# A minibinder against a Bacteroidota DUF4412 protein

The surface covered by the binder lay across several strands of the target, a DUF4412 domain-containing protein from Bacteroidota, and took in neighbouring loops and a stretch near the C-terminus. It mixed hydrophobic side chains with polar and charged ones. The starting design, a 75-residue minibinder, met it mainly through an N-terminal loop and the first two of its three helices.

Target sequence: MNKLLLPLMLIFINIGYGQKFFSEGTITYAVMTTVDGKPIAEGVYSVQQIKGSFTRVELNSPVGKTITLFNARDEEGAILQEFGSQKIMIPVTKENIEERNAKYHDIVFTTTNETKQILDYTCNKAKTVLSDSTVIEAYYSKDLITDNLGIGFQFGKLPGLALEFSSVSGNKAVKYNVLSINFEPVPIQIFDLPTSGYRVMSFEESRKKK

Starting binder sequence: QKEKINLSEFFKEFIKDFKEQIEELTKEGASSDDLYKLFSSVFEFVDQNFDGGSSSELKKFKKLMKDAYLEVKKR

Predicted complex (target, then binder):
Amino acid sequence: MNKLLLPLMLIFINIGYGQKFFSEGTITYAVMTTVDGKPIAEGVYSVQQIKGSFTRVELNSPVGKTITLFNARDEEGAILQEFGSQKIMIPVTKENIEERNAKYHDIVFTTTNETKQILDYTCNKAKTVLSDSTVIEAYYSKDLITDNLGIGFQFGKLPGLALEFSSVSGNKAVKYNVLSINFEPVPIQIFDLPTSGYRVMSFEESRKKK
Amino acid sequence: QKEKINLSEFFKEFIKDFKEQIEELTKEGASSDDLYKLFSSVFEFVDQNFDGGSSSELKKFKKLMKDAYLEVKKR
Repeated sequence: MNKLLLPLMLIFINIGYGQKFFSEGTITYAVMTTVDGKPIAEGVYSVQQIKGSFTRVELNSPVGKTITLFNARDEEGAILQEFGSQKIMIPVTKENIEERNAKYHDIVFTTTNETKQILDYTCNKAKTVLSDSTVIEAYYSKDLITDNLGIGFQFGKLPGLALEFSSVSGNKAVKYNVLSINFEPVPIQIFDLPTSGYRVMSFEESRKKK
Repeated sequence: QKEKINLSEFFKEFIKDFKEQIEELTKEGASSDDLYKLFSSVFEFVDQNFDGGSSSELKKFKKLMKDAYLEVKKR
């Protein structure tokens, strides 16, 4: 009469892993740029942080860094640039960010059943081609869900978080590969605009065509 | 209280900083490969962060950077 032990083993097998809602945390990417298949920059990485309506996207290189701060609730932020001895702050609105990212506004990804294991996640492949013939490929995880477009700020419209993505235009390729995903609390202070140490340039001046 | 800067002033100050960095690296015996990596990183950073296709100051900056690289490569 001890045949009930088999049902317990089946119950254990049916306990699966669910999706994670990513509304706070830190993603770090290695960034590689190649021209004609040769690396043209080393030591480039991106640190991307989200806390509710706040996003912080940092791109680091040996020669400088750029930090884009944005608060989706207030629809405002700034671009901070450190380059040589220069520290510049460019205040931005939502409309300014959208103008800077205009080429990504209307993208539609074609998704496939091709998969790749990246960290602990099975990722699906997606591809799109921009109007300027730039090819974007991404591997995204359906198990990492976010309702905030701040992460992947240069493009969106994927059904999950991209852990690897590339942009290829002519003989130049830029590739992001995830190094880590951290779900620990993010200090609110890192989203504060600096009050000193930066010189101010308007967004219009930074985009000056003439 | 915050100082303002325009694009022309930014590039003039960057060119000065970059020339000083090249001179220091050359004095320290940097290889042509080391200098190529530096120049490539600077051009990529500028291309990613500025509208490089239209500004006369950006074009002047890129020309000065290229000339500095070629001058060091001759040595």

All structures and outcomes described here were computed predictions, and none was measured in a laboratory. Each mutant carried one or more swaps in the binder and was compared with the working design, the best design up to that point.

## Polar side chains along the interface

The first mutant was Glu13Asp + Leu38Val. Glu13, in the binder's first helix, hydrogen-bonded to target Gln86 and formed a salt bridge with target Arg199, while Leu38, in the second helix, grazed target Val63. Binding was expected to be on par with that of the starting design, which was retained. The shorter aspartate lost the hydrogen bond but kept the salt bridge and its packing against Gln86. Valine still brushed Val63, and binder Ser55 gained contact with target Lys209.

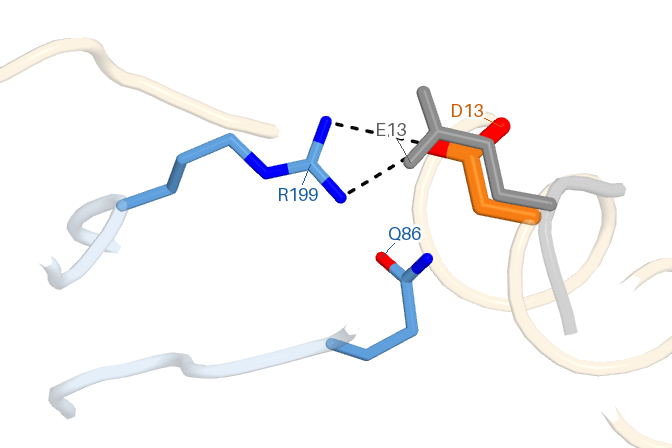
Glu13Asp beside target Gln86 and Arg199, with the old side chain in gray, the new one in orange and target residues in blue. Throughout, dashed lines are the polar contacts of just the one model drawn; only those that persist from model to model count as bonds in the text.

Gln48Asn shortened a second-helix residue that lightly touched target Leu59 and Arg100. The swap neither helped nor hurt predicted binding and was not kept. Asparagine made no steady contact with the target, suggesting that the glutamine had contributed little.

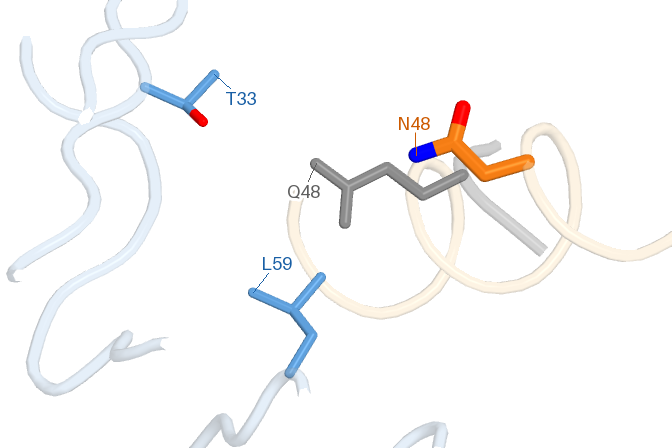
Gln48Asn with target Thr33 and Leu59.

Glu3Gln removed a charge from the N-terminal loop, where Glu3 lay against target Arg199 and shared a backbone hydrogen bond with target Val200. Judged against the working design, the modelled hold was neither firmer nor looser, so glutamate stayed. Glutamine preserved both interactions, neither of which requires a charged side chain.

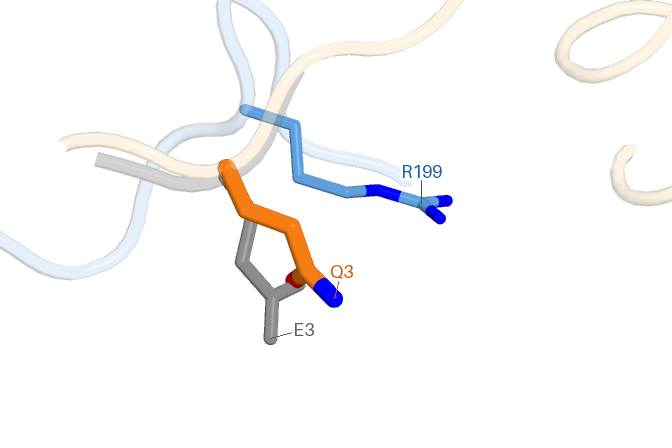
Glu3Gln next to target Arg199.

Glu13Lys reversed the charge facing target Gln86 and Arg199. Expected binding matched that of the working design, which went unchanged. Lysine still rested on Gln86 but made neither the hydrogen bond nor the salt bridge, so these appeared dispensable.

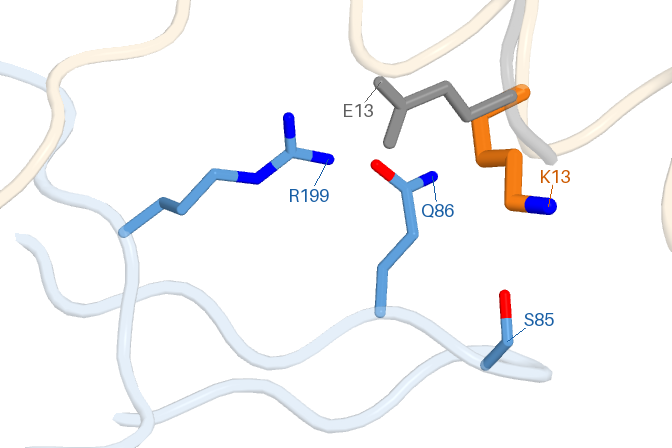
Glu13Lys with target Ser85, Gln86 and Arg199.

Glu13Ala + Ser56Thr trimmed the same glutamate and altered a third-helix serine that just reached target Lys210. The pair had no clear effect on computed binding and was set aside. Alanine kept contact with target Gln86, and threonine skimmed target Lys209 and Lys210. Even a small side chain seemed sufficient at binder position 13.

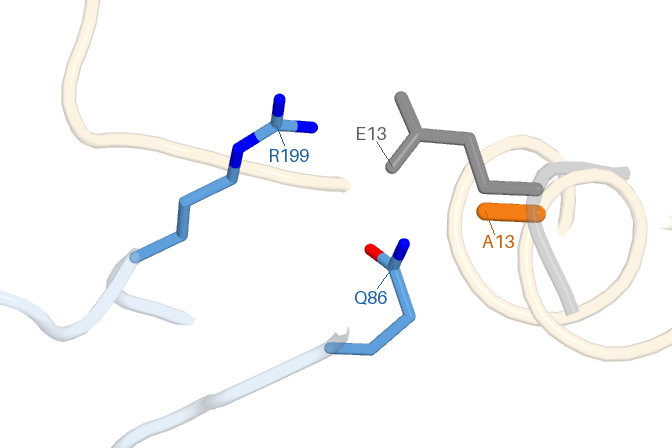
Glu13Ala with target Gln86 and Arg199.

## The first helix and the binder's loops

In Ile5Thr + Asp17Pro, the original isoleucine lay against target Arg199 and Met201 and paired its backbone with target Val200, while the aspartate hydrogen-bonded to target Ser85. The predicted hold was looser, and the mutant was dropped. It could not be placed reliably on the target. Threonine may have weakened the hydrophobic packing, or proline may have distorted the first helix and removed the bonds to Ser85, but the effects were not separated.

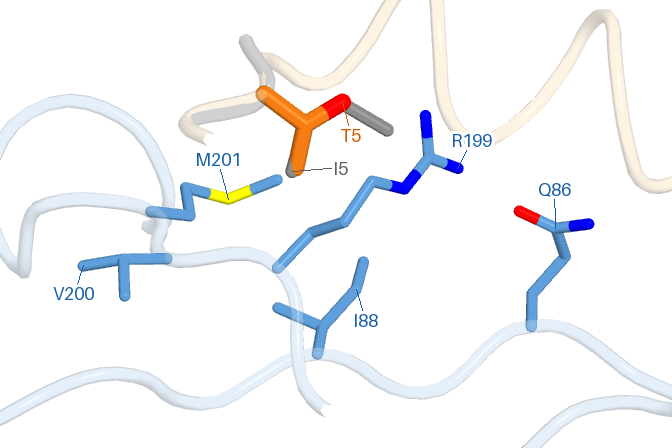
Ile5Thr among target Gln86, Ile88, Arg199, Val200 and Met201.

Ser54Arg changed the loop after the second helix, where serine touched target Lys209 and hydrogen-bonded to its backbone. Binding was expected to stay about level, and serine was retained. Arginine found no steady partner, and the salt bridge from binder Lys37 to target Glu42 also disappeared. None of the lost contacts seemed essential.

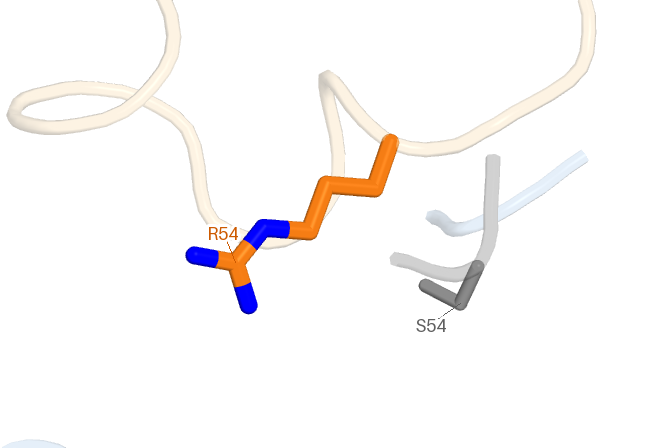
Ser54Arg, with the old binder laid onto the new pose and no target residue near enough to be drawn.

Glu13Pro returned to the helical site facing target Gln86 and Arg199. This swap hurt predicted binding severely and was discarded. No dependable bound arrangement emerged. Because aspartate, lysine and alanine had all been tolerated here, the likely cause lay in the backbone: proline lacks the amide hydrogen needed for helical hydrogen bonding and can kink a helix.

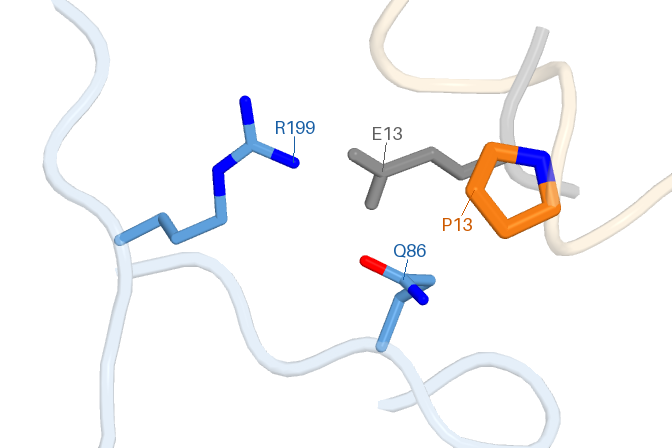
Glu13Pro with target Gln86 and Arg199.

Phe10Asn replaced a first-helix ring that sat against target Gln86, Ile88 and Met201. The modelled hold was far looser than the working design's, so phenylalanine stayed. The mutant's position on the target was uncertain. A small polar amide probably could not cover the hydrophobic patch formed by Ile88 and Met201.

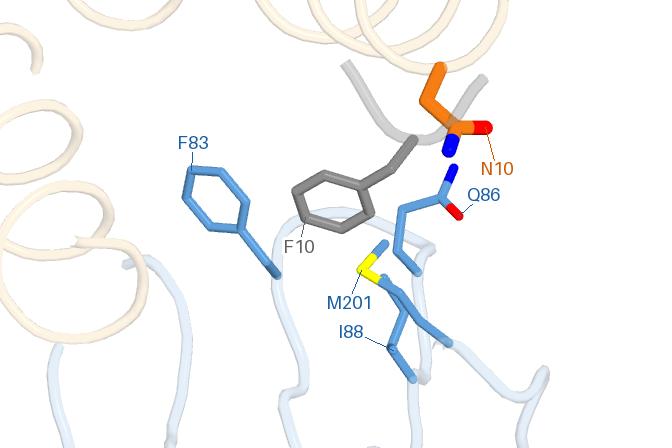
Phe10Asn, laid onto the earlier design's pose, with target Phe83, Gln86, Ile88 and Met201.

Gly52Asp + Gly53Ser replaced two loop glycines that had no steady contact with the target. Binding was expected to be stronger, and this mutant became the working design. Asp52 had no steady partner either, and Ser53 only grazed target Lys209, so direct contacts did not explain the gain. A less flexible loop, or a negative charge near the target's basic C-terminus, may have helped, though neither swap was tested alone.

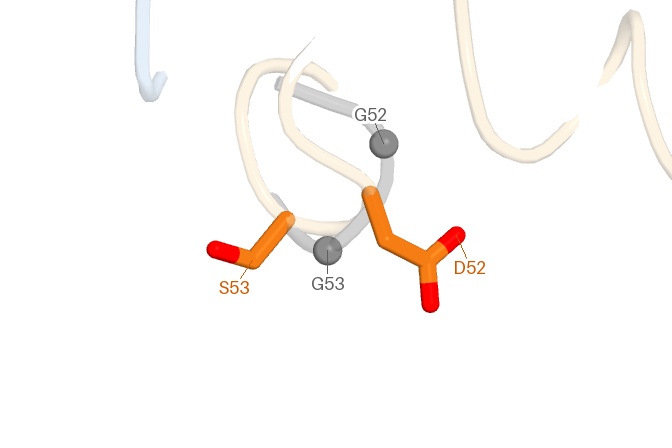
Gly52Asp + Gly53Ser, with no target residue close enough to be drawn.

## The face of the second helix

Gln48Tyr put an aromatic ring where glutamine had only brushed target Leu59 and Arg100. The swap helped predicted binding and was carried forward. Tyrosine packed against target Leu59 and Thr66, and its backbone hydrogen-bonded to Arg100. Binder Phe14, Glu44 and Val46 also gained contact with target Gly84, Ile40 and Phe83, respectively. The ring probably covered strand surface that glutamine and the shorter asparagine had left open.

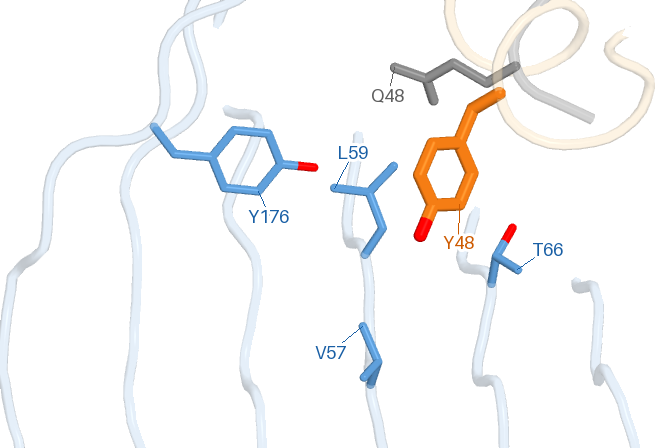
Gln48Tyr with target Val57, Leu59, Thr66 and Tyr176.

Next came Glu3Gln + Phe50Leu. Glu3 by now formed a salt bridge with target Arg199 alongside its earlier contacts, and Phe50 lightly touched target Gln81 and Ser206. The computed hold was much looser, and the pair was rejected. No trustworthy placement was obtained. The earlier tolerance of Glu3Gln cast suspicion on Phe50Leu, perhaps through the binder's own packing, but the salt bridge had not been at stake in that earlier comparison.

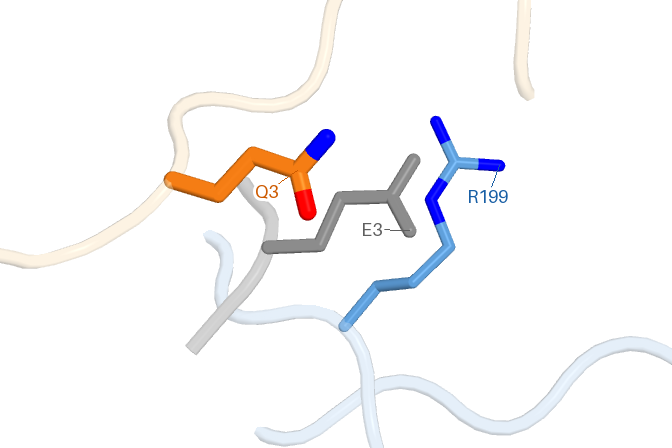
Glu3Gln beside target Arg199.

Lys37Tyr + Phe50His changed the same phenylalanine together with a lysine that formed a salt bridge with target Glu42. Binding was expected to be weaker, and the working design stood. Tyr37 hydrogen-bonded to Glu42 and His50 to target Gln81, while binder Tyr36 and Ser40 gained contacts nearby. However, the Glu42 salt bridge was gone, as were the links from binder Glu44, Tyr48 and Asp51 to target Ile40, Arg100 and Arg207, respectively. The helix may have shifted, although neither swap could be singled out.

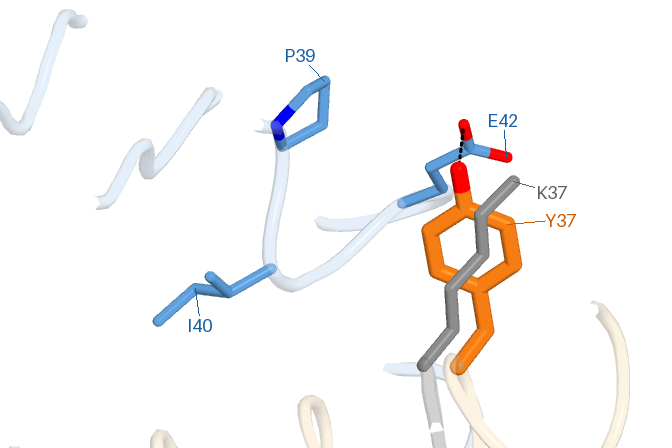
Lys37Tyr with target Pro39, Ile40 and Glu42.

## The target's C-terminal stretch and adjoining strands

Ile5Val shortened a side chain lying against target Ile88, Arg199 and Met201. The swap improved computed binding and joined the working design. Valine kept those contacts and the backbone bond to target Val200. Binder Leu7, Phe10 and Asp17 gained interactions with target Lys208, Gln86 and Ser85, respectively, while binder Glu13 and Ser55 lost hydrogen bonds. A smaller side chain that, unlike threonine, remained fully hydrophobic may have let the first helix settle more favorably.

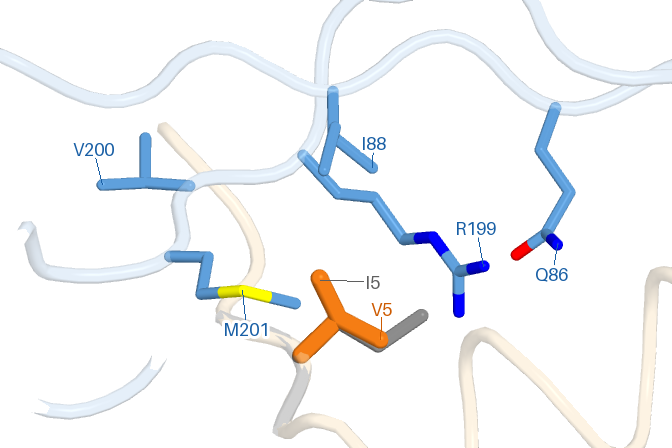
Ile5Val among target Gln86, Ile88, Arg199, Val200 and Met201.

Lys4Tyr altered the neighbouring residue, which made only glancing contact with target Val200. The predicted hold was looser than the working design's, and lysine was kept. Tyrosine did pack against Val200, but binder Lys2 and Val5 lost their packing against target Met89 and Ile88, and binder Asp17 lost its bond to the backbone of target Ser85. The ring may have won its contact by displacing the loop.

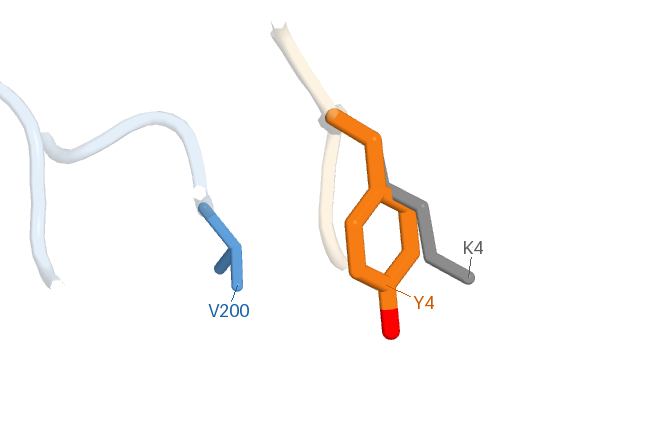
Lys4Tyr next to target Val200.

In Leu7Phe + Glu57Phe, the original leucine nestled against target Met201, Glu205 and Lys208, and the third-helix glutamate formed a salt bridge with Lys208. Binding was expected to be far weaker, and neither swap was adopted. Phe7 kept Met201 and Glu205, and Phe57 lay against target Lys210, but neither engaged Lys208. Binder Val5, Phe10 and Phe14 also lost contacts. Crowding at position 7, loss of the charge pair, or both could have been responsible.

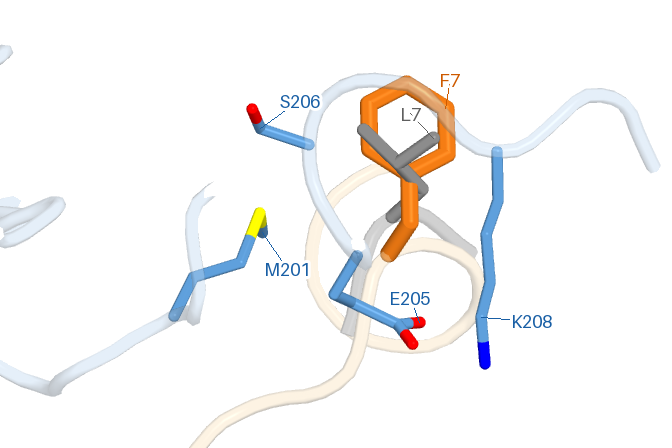
Leu7Phe with target Met201, Glu205, Ser206 and Lys208.

Phe14Met + Phe45Tyr changed two rings that met target Phe83. Binder Phe14 also touched target Gly84, and Phe45 covered target Val63, Gly64 and Lys65. The pair neither helped nor hurt modelled binding and was not kept. Tyrosine retained its packing and added a hydrogen bond to the backbone of target Glu82, whereas methionine kept Phe83 but lost Gly84. Binder Asp17 gained contact, and binder Lys2 and Phe10 lost some. The swaps may each have been neutral, or their effects may have cancelled.

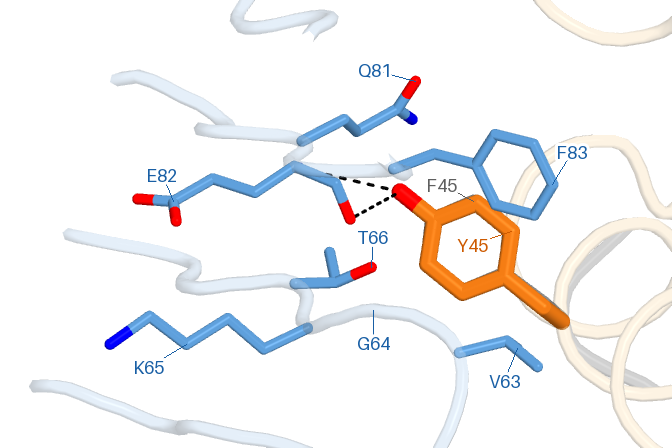
Phe45Tyr with target Val63, Gly64, Lys65, Thr66, Gln81, Glu82 and Phe83.

## The interface as a whole

The best design carried Ile5Val + Gln48Tyr + Gly52Asp + Gly53Ser. Its predicted binding was far better than the starting design's, and its interface was modelled with confidence. In this complex, binder Asp52 formed a salt bridge with target Arg207 and binder Ser53 hydrogen-bonded to the backbone of target Lys208, contacts that were absent when those swaps first appeared.

Final binder sequence: QKEKVNLSEFFKEFIKDFKEQIEELTKEGASSDDLYKLFSSVFEFVDYNFDDSSSSELKKFKKLMKDAYLEVKKR

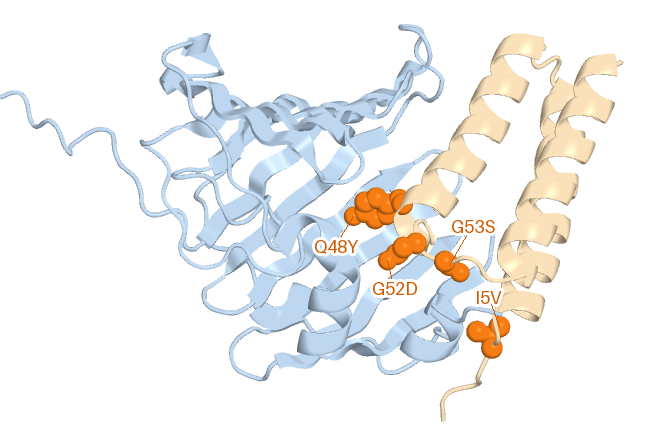
The final complex, with the target in pale blue, the binder in pale orange and side chains that differ from the start as orange spheres.

The predictions favored a binder that paired its N-terminal backbone with target Val200 and covered target Ile88 and Met201 with hydrophobic side chains, particularly a compact valine at binder position 5 and phenylalanine at 10. On the strands, they favored tyrosine over the amide side chains at binder position 48, against target Leu59 and Thr66. Large, mostly nonpolar residues at binder positions 14 and 45 met target Phe83, with methionine and tyrosine tolerated together. Near the target's basic tail, aspartate and serine at binder positions 52 and 53 were preferred as a pair over glycines. The polar side-chain contacts at binder positions 13 and 54 appeared to matter little.

The predictions disfavored proline in the first helix, a small polar residue at binder position 10 and a bulky ring at 4. With less certainty, because the evidence came from paired swaps, they also favored leaving binder Leu7, Lys37, Phe50 and Glu57 in place. A new local contact was no guarantee of better predicted binding when existing contacts were lost along with it.